Student: How does a small binder grip a helical surface that mixes charged side chains with nonpolar ones? That is the problem posed by this hemerythrin-like domain-containing protein from Myxococcia.

The target is: MAHSLQRIRVEDDEREEQMSDEPLMPSEVRRKVLSQHREIEQMLSELEAGVAHLGDGSVDAGQVKRAAYALRGILELHMNFEETHMVPAINDADGFGPERVRHLHSEHADQRRELDRLVDQIREASSADDLKGSVTKLAAMLRKDIEEEERDYVNEKLLRDHIMPSDTFGG

The 68-residue starting minibinder is: MDDKELRDTLKELGVDEKDIDEYVEIFKKEVKNEKDLAKLLGEIEEKYDVKVDNAFKEFAVKVLKEKQ

This is the structural model for those sequences.
């Protein structure tokens, strides 16, 4: 699934308006977010391995910078995916949904700002030590953010498929 | 998918004229998903020392979806 700076339509439907949007089931959102997290973690490991080899000449700074820029791109698409698909699922999950959505948006704004700052540091790094330090900070930030998100949002308690009897209950 | 629009956008980013044909071909033949796209954009950002902005990212995602 791409995303996802726009509302995504998956079409081919003779079906109603509900199907004109391409909403994903909460369980599918959970699976896709977890898959994206594992891919981000693999990219982090590759980036860290790259900086570890700067001193032996097998990796140059350009390779590390290219990998960091690619990782930033993946992260921005990932946050867009979450805002398009996970936010609605979280909003509807229980009575705390709207507050969780506000918190998630605030966290994403902070994450985008820190990501921009750390990638700018990587772009401007003039030594292998500076580059390694910036990559270490980026990896630590991203791993922490992933862990917290999986604890707080990307779990089977909030992102679950269920029969929706709520419309049938009057009170 | 309009090759002219993609070429013009690459020029605006700062991609050298001599490289544009190669990047257009990579985008059309090798970029199949968002990860491939992120890698291509990262290569451009490093090679030409430019920052790829949100407008270009949105354009590239649109073109990627039209391929599918």
């Amino acid at each position: 699934m791409a995303h996802s700076l726009q509302r995504i339509r998956v079409e081919d439907d003779e079906r109603e308006e509900q199907m004109s949007d391409e909403p994903l089931m909460p369980s599918e959102v959970r699976r896709k977010v977890l898959s994206q997290h594992r891919e981000i973690e693999q990219m982090l490991s590759e980036l860290e391995a790259g900086v570890a080899h700067l001193g032996d000449g097998s990796v140059d700074a350009g390779q590390v910078k290219r990998a960091a820029y690619a990782l930033r791109g993946i992260l921005e698409l990932h946050m867009n995916f979450e805002e398009t698909h996970m936010v609605p699922a979280i909003n509807d999950a229980d009575g705390f949904g709207p507050e969780r959505v506000r918190h998630l948006h605030s966290e994403h704004a902070d994450q985008r700002r820190e990501l921009d700052r750390l990638v700018d540091q990587i772009r401007e790094a003039s030594s292998a030590d500076d580059l390694k330090g910036s990559v270490t900070k980026l990896a630590a930030m991203l791993r922490k953010d992933i862990e917290e998100e999986e604890r707080d949002y990307v779990n089977e308690k909030l992102l679950r498929d269920h029969i929706m009897p709520s419309d049938t209950f009057g009170g | 998918m309009d090759d002219k629009e993609l070429r013009d956008t690459l020029k605006e980013l700062g991609v050298d004229e001599k490289d544009i044909d190669e990047y257009v071909e990579i985008f059309k033949k090798e970029v199949k998903n968002e990860k491939d796209l992120a890698k291509l954009l990262g290569e451009i950002e490093e090679k030409y020392d430019v920052k790829v902005d949100n407008a270009f990212k949105e354009f590239a995602v649109k073109v990627l979806k039209e391929k599918q």

Tutor: All structures and outcomes here are computed, not measured. Each round's mutations are made on the working design, the best so far, and judged against it.

Student: How is binding affected by E45I?

Tutor: Very negatively, by prediction. Glu45, in binder helix 3, lies against target Tyr69 and forms salt bridges with Arg72 and Arg123. Isoleucine cannot pair with those charges, which may explain why no reliable complex emerges.

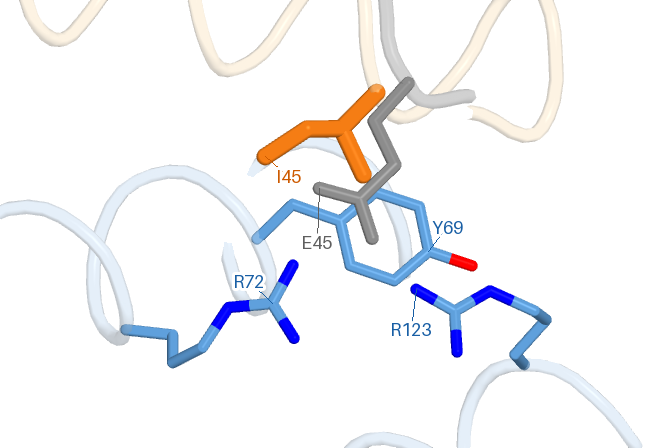
E45I overlaid on the earlier pose near target Tyr69, Arg72 and Arg123, with the old side chain gray, the new orange and target residues blue. The close-ups each come from a single predicted structure, whose polar contacts are dashed; the description keeps to bonds found in a majority of the models.

Student: Can the E45K, E46K variant out-bind the working design?

Tutor: No, it is predicted to fall far short. Binder Glu46, also in helix 3, meets target Gly62 and Tyr69 and pairs with Arg66. Lysines at both positions would face arginines, so repulsion plausibly explains the lack of a dependable pose.

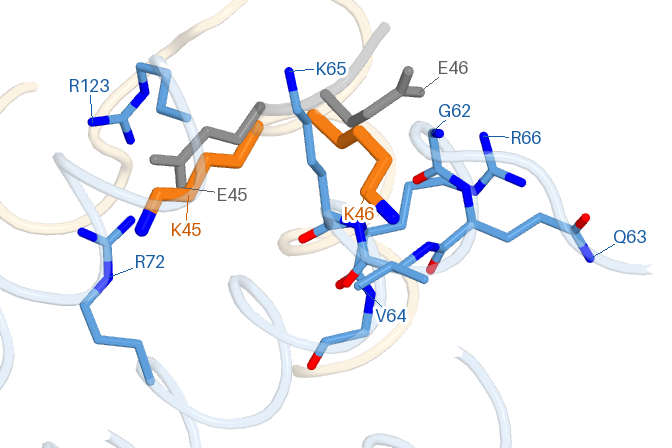
E45K and E46K overlaid on the earlier pose near target Arg66, Arg72 and Arg123.

Student: How does E43K with E46G look for binding?

Tutor: Poor; predicted binding deteriorates sharply. Both helix 3 glutamates contact target Arg66. The binder shifts, with Lys43 only grazing Arg66 and Gly46 scarcely reaching Arg66 or Tyr69. Either mutation could be responsible.

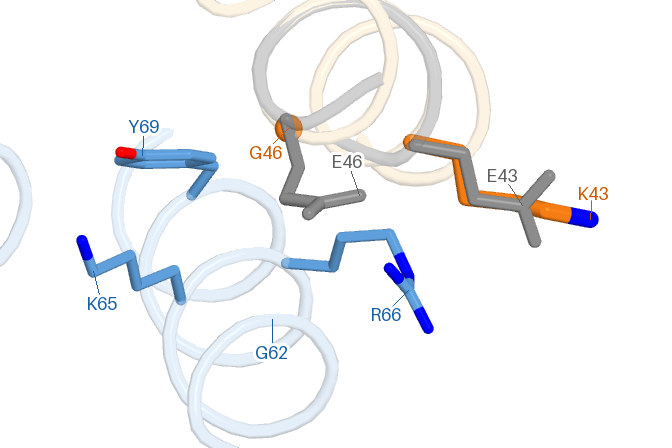
E43K and E46G beside target Arg66 and Tyr69.

Student: How should A38E with E45G be ranked?

Tutor: Far below the working design in predicted binding, with no trustworthy pose. In helix 3, Ala38 nestles against target Ala70, Gly73 and Ile74. Glutamate brings bulk and charge to that nonpolar patch, while Gly45 cannot form salt bridges; both may hurt.

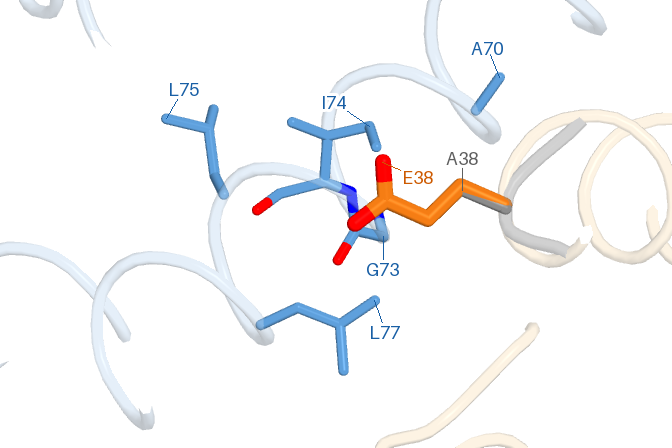
A38E overlaid on the earlier pose near target Ala70, Gly73 and Ile74.

Student: Is the binder worse after E46R and K57N?

Tutor: Yes, it is expected to bind far worse, and its placement becomes uncertain. Arg46 would confront target Arg66. In binder helix 4, Lys57 sits near target Arg72 and pairs with Glu76, a salt bridge asparagine cannot make. The effects are inseparable here.

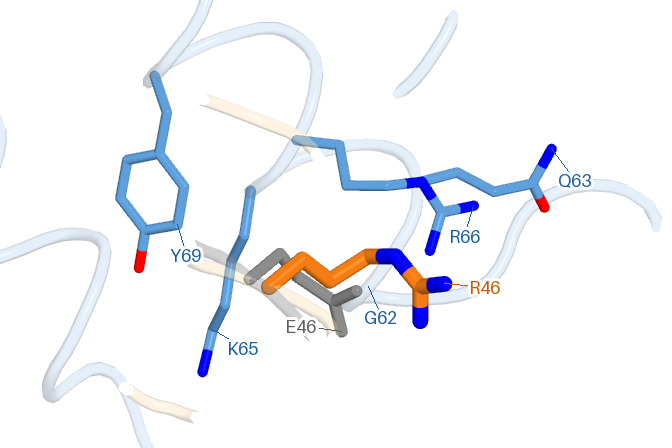
E46R overlaid on the earlier pose near target Lys65, Arg66 and Tyr69.

Student: Where does A38T stand?

Tutor: Far behind the working design, by prediction, without a convincing pose. Threonine's branched, polar side chain probably fits poorly where alanine's methyl meets target Ala70, Gly73 and Ile74.

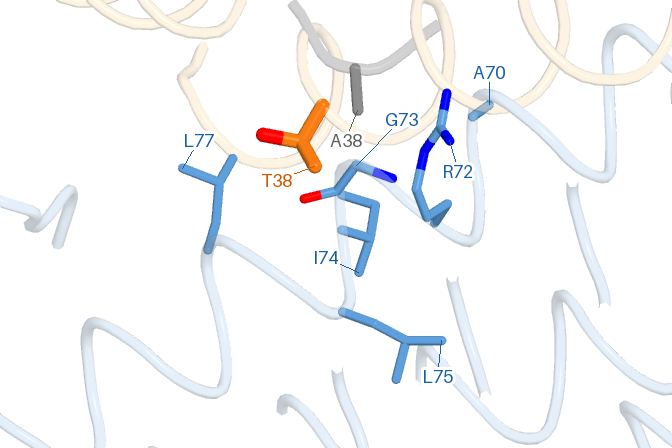
A38T overlaid on the earlier pose near target Ala70, Gly73 and Ile74.

Student: How is binding affected by G42A with N54R?

Tutor: Positively, the prediction says, so both are carried forward. In helix 3, Gly42 only skims the target; after a shift, Ala42 rests on Tyr69 and Ala70, perhaps filling a small gap. In helix 4, Asn54 brushes target Glu76, whereas Arg54 approaches Arg112, a like charge that does not explain a gain. Neither mutation earns sole credit.

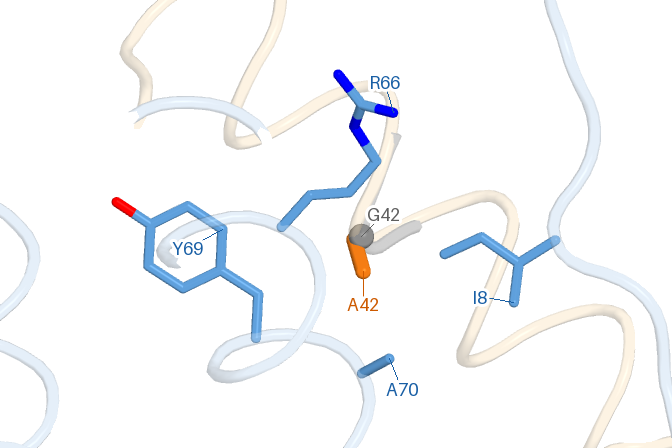
G42A near target Tyr69 and Ala70, with the old binder overlaid on the new pose.

Student: Can E30I with E34L out-bind the new working design?

Tutor: No, its computed binding falls far short, with no reliable docking. Glu30, in binder helix 2, has no lasting target contact, while Glu34, in helix 3, leans on target Leu77. Leucine might seem to suit that neighbor, so the contacts leave this unexplained.

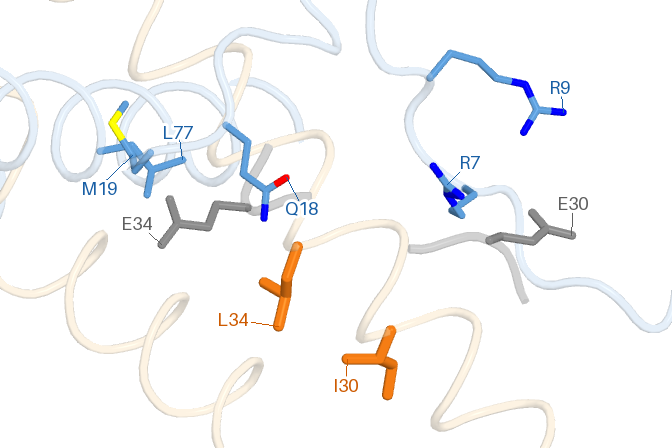
E30I and E34L overlaid on the earlier pose near target Met19 and Leu77.

Student: How does E30R with E43M look?

Tutor: Poor; predicted binding drops steeply and the pose is unresolved. Binder Glu30 makes no steady contact, but Met43 removes an acid near target Arg66. Both mutations make the binder less negative, which may suit this basic region badly.

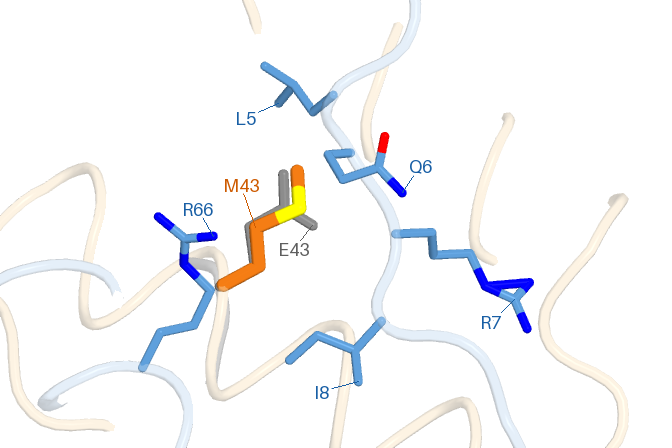
E43M overlaid on the earlier pose near target Ile8 and Arg66.

Student: How should N33Y with D36F be ranked?

Tutor: Far below the working design in modelled binding, lacking a credible pose. Asn33, in a binder loop, just brushes target Gln18, and Asp36, in helix 3, has no stable contact. Those contacts do not explain why the aromatic pair fares so badly.

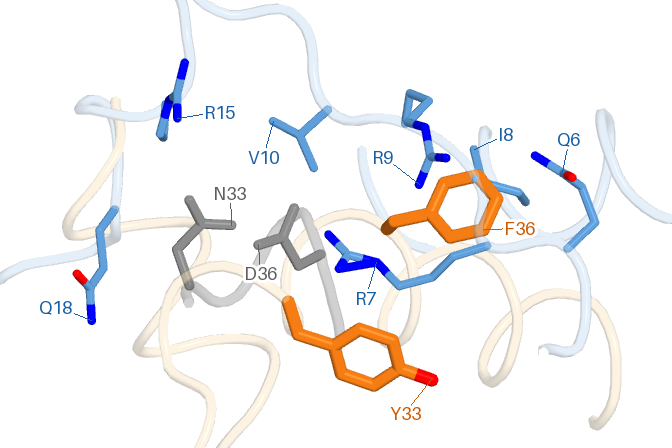
N33Y and D36F overlaid on the earlier pose near target Arg9, Arg15 and Gln18.

Student: Is the binder worse after A38G?

Tutor: Yes, far worse by prediction, with no settled placement. Binder Ala38 now sits against target Gly73. Glycine removes that methyl and may loosen the helix. Taken with threonine's result, this suggests a narrow size preference.

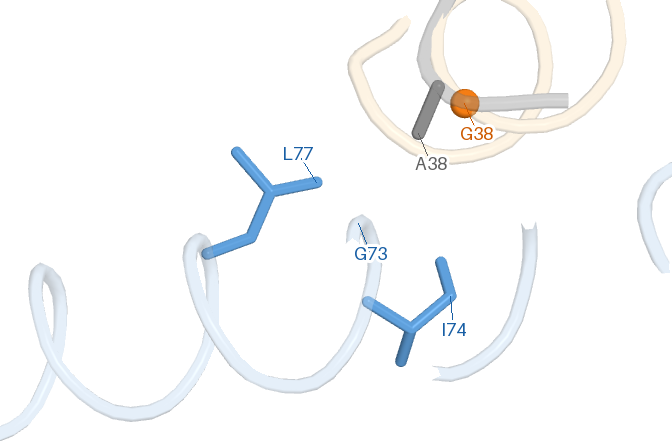
A38G overlaid on the earlier pose near target Gly73, Ile74 and Leu77.

Student: Where does E46F with V61A stand?

Tutor: Ahead in predicted binding, so it becomes the working design. Phe46 gives up the salt bridge to target Arg66 but lies against Lys65, Arg66, Tyr69 and Arg123, with a backbone hydrogen bond to Arg123. Aromatic rings can suit such cationic and aromatic neighbors. As the binder shifts, its Glu43 pairs with Arg66, while Glu45 loses Arg123. Position 61, in helix 4, has no steady contact before or after, yet could contribute indirectly.

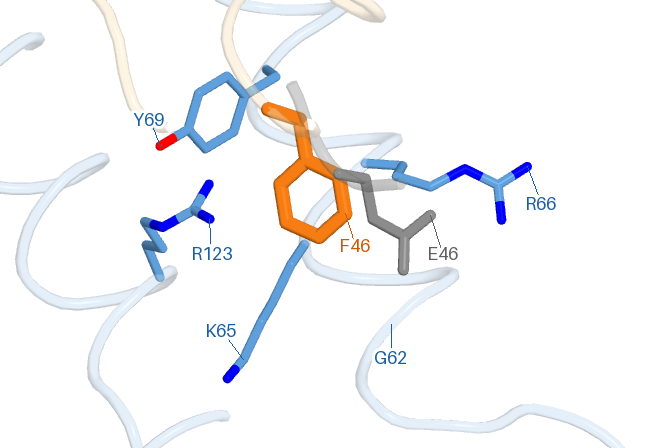
E46F among target Lys65, Arg66, Tyr69 and Arg123.

Student: How is binding affected by K51Y?

Tutor: Very negatively, as modelled. Lys51, in a binder loop, forms salt bridges with target Glu76 and Asp116 despite lying against Arg72. Tyrosine keeps only the Arg72 contact, and in the shifted pose binder Phe46 loses Arg123. The positive charge seems valuable.

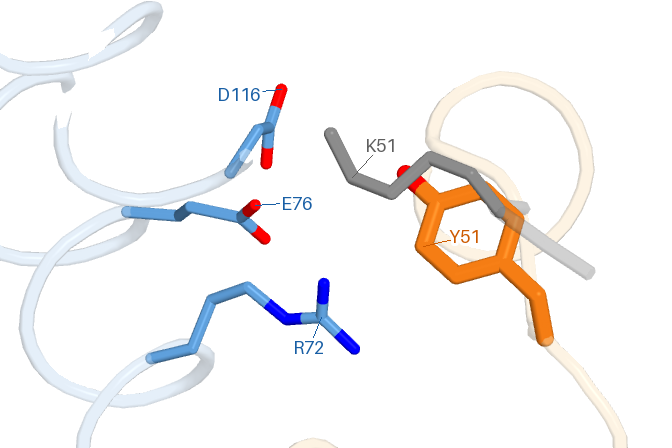
K51Y beside target Arg72, Glu76 and Asp116.

Student: Can F46I out-bind the working design?

Tutor: No, it is predicted to fall far short. Ile46 still meets target Lys65, Arg66 and Tyr69, but the pose moves and both the side-chain contact and the hydrogen bond with Arg123 go. Being nonpolar is apparently insufficient; the ring's shape or reach may matter.

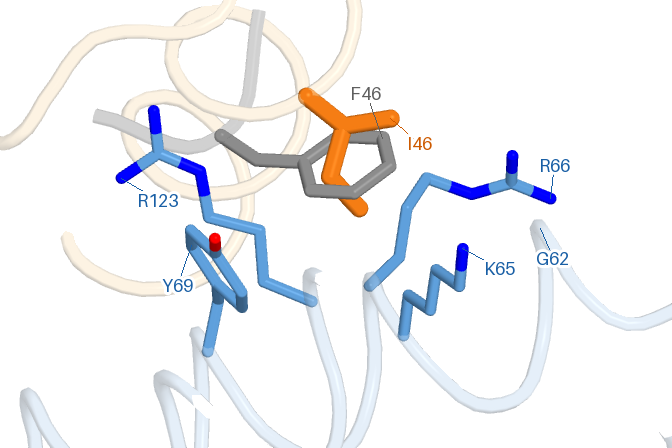
F46I among target Lys65, Arg66, Tyr69 and Arg123.

Student: How does A42L look?

Tutor: Poor; computed binding deteriorates greatly, leaving no dependable pose. Binder Ala42 rests on target Tyr69, and leucine is probably too large for that gap between helices.

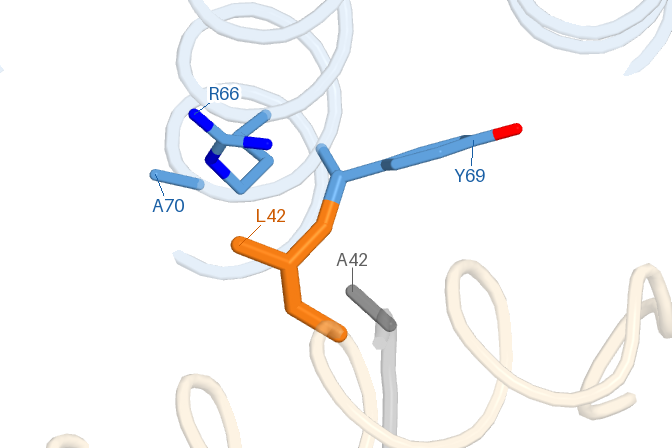
A42L overlaid on the earlier pose near target Arg66, Tyr69 and Ala70.

Student: How should K57V be ranked?

Tutor: Above the working design in predicted binding, and it is kept. Lys57's salt bridge to target Glu76 gives way to Val57 against Leu77, a nonpolar match that may be worth more. The binder also shifts, bringing its Ala38 onto target Ala70 and Ile74 and away from Gly73.

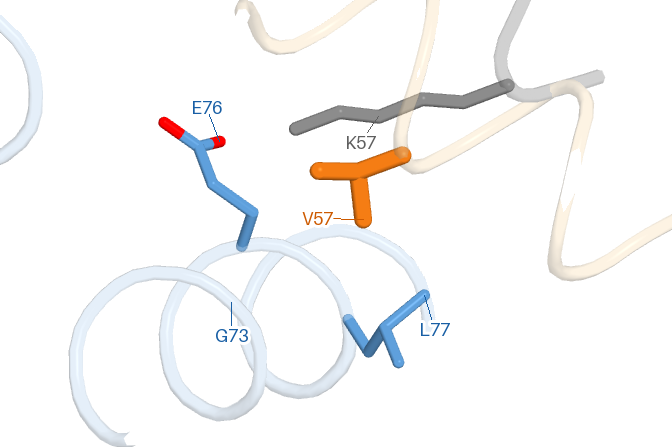
K57V beside target Glu76 and Leu77.

Student: Is the binder worse after A38E and D49G?

Tutor: Yes, it is expected to bind far worse. Glu38 meets target Gly73 and Leu77 instead of Ala70 and Ile74, and the shifted binder loses Val52's backbone hydrogen bond to target Arg72. Loop position 49 only grazes target Arg123 either way. Crowding at 38 fits the earlier rounds, though glycine may contribute.

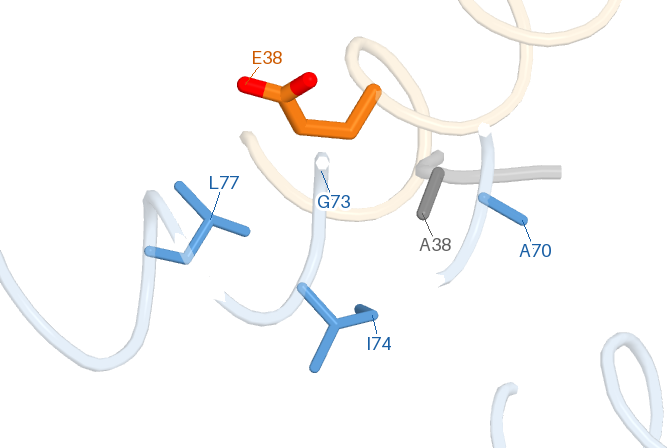
A38E near target Ala70, Gly73, Ile74 and Leu77.

Student: Which design is best overall, and what does this target want?

Tutor: The best carries G42A, E46F, N54R, K57V and V61A. It is predicted to bind far better than the start, with a confidently modelled interface.

Its sequence is: MDDKELRDTLKELGVDEKDIDEYVEIFKKEVKNEKDLAKLLAEIEFKYDVKVDRAFVEFAAKVLKEKQ

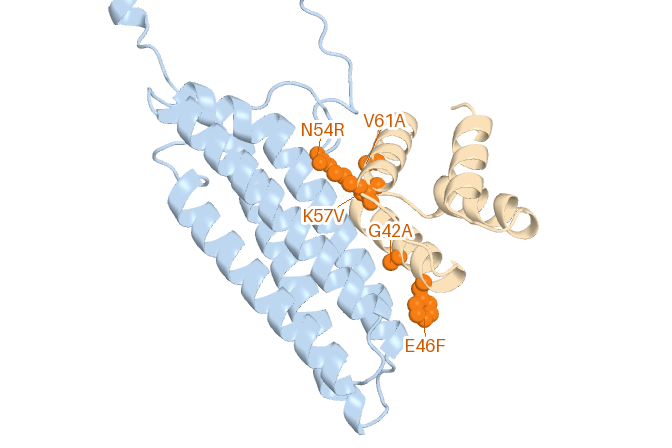
The final complex, with the target pale blue, the binder pale orange and side chains differing from the start as orange spheres.

Tutor: The predictions favor a close-fitting helix 3, with alanines at binder positions 38 and 42 against target Tyr69, Ala70 and Ile74, and an aromatic ring at 46 among Lys65, Arg66 and Tyr69. They favor nonpolar Val57 against target Leu77.

Around that core, they favor complementary charges. In the final model, binder Glu43 pairs with target Arg66, Glu45 with Arg72 and Arg123, and Lys51 with Asp116 and Asp120. Binder Arg54 pairs with target Glu83, though its separate benefit is untested.

They disfavor enlarging either alanine, glycine at 38, isoleucine at 46, uncharged replacements like those tried at 45 and 51, and probably positive charges on helix 3 facing the target's arginines.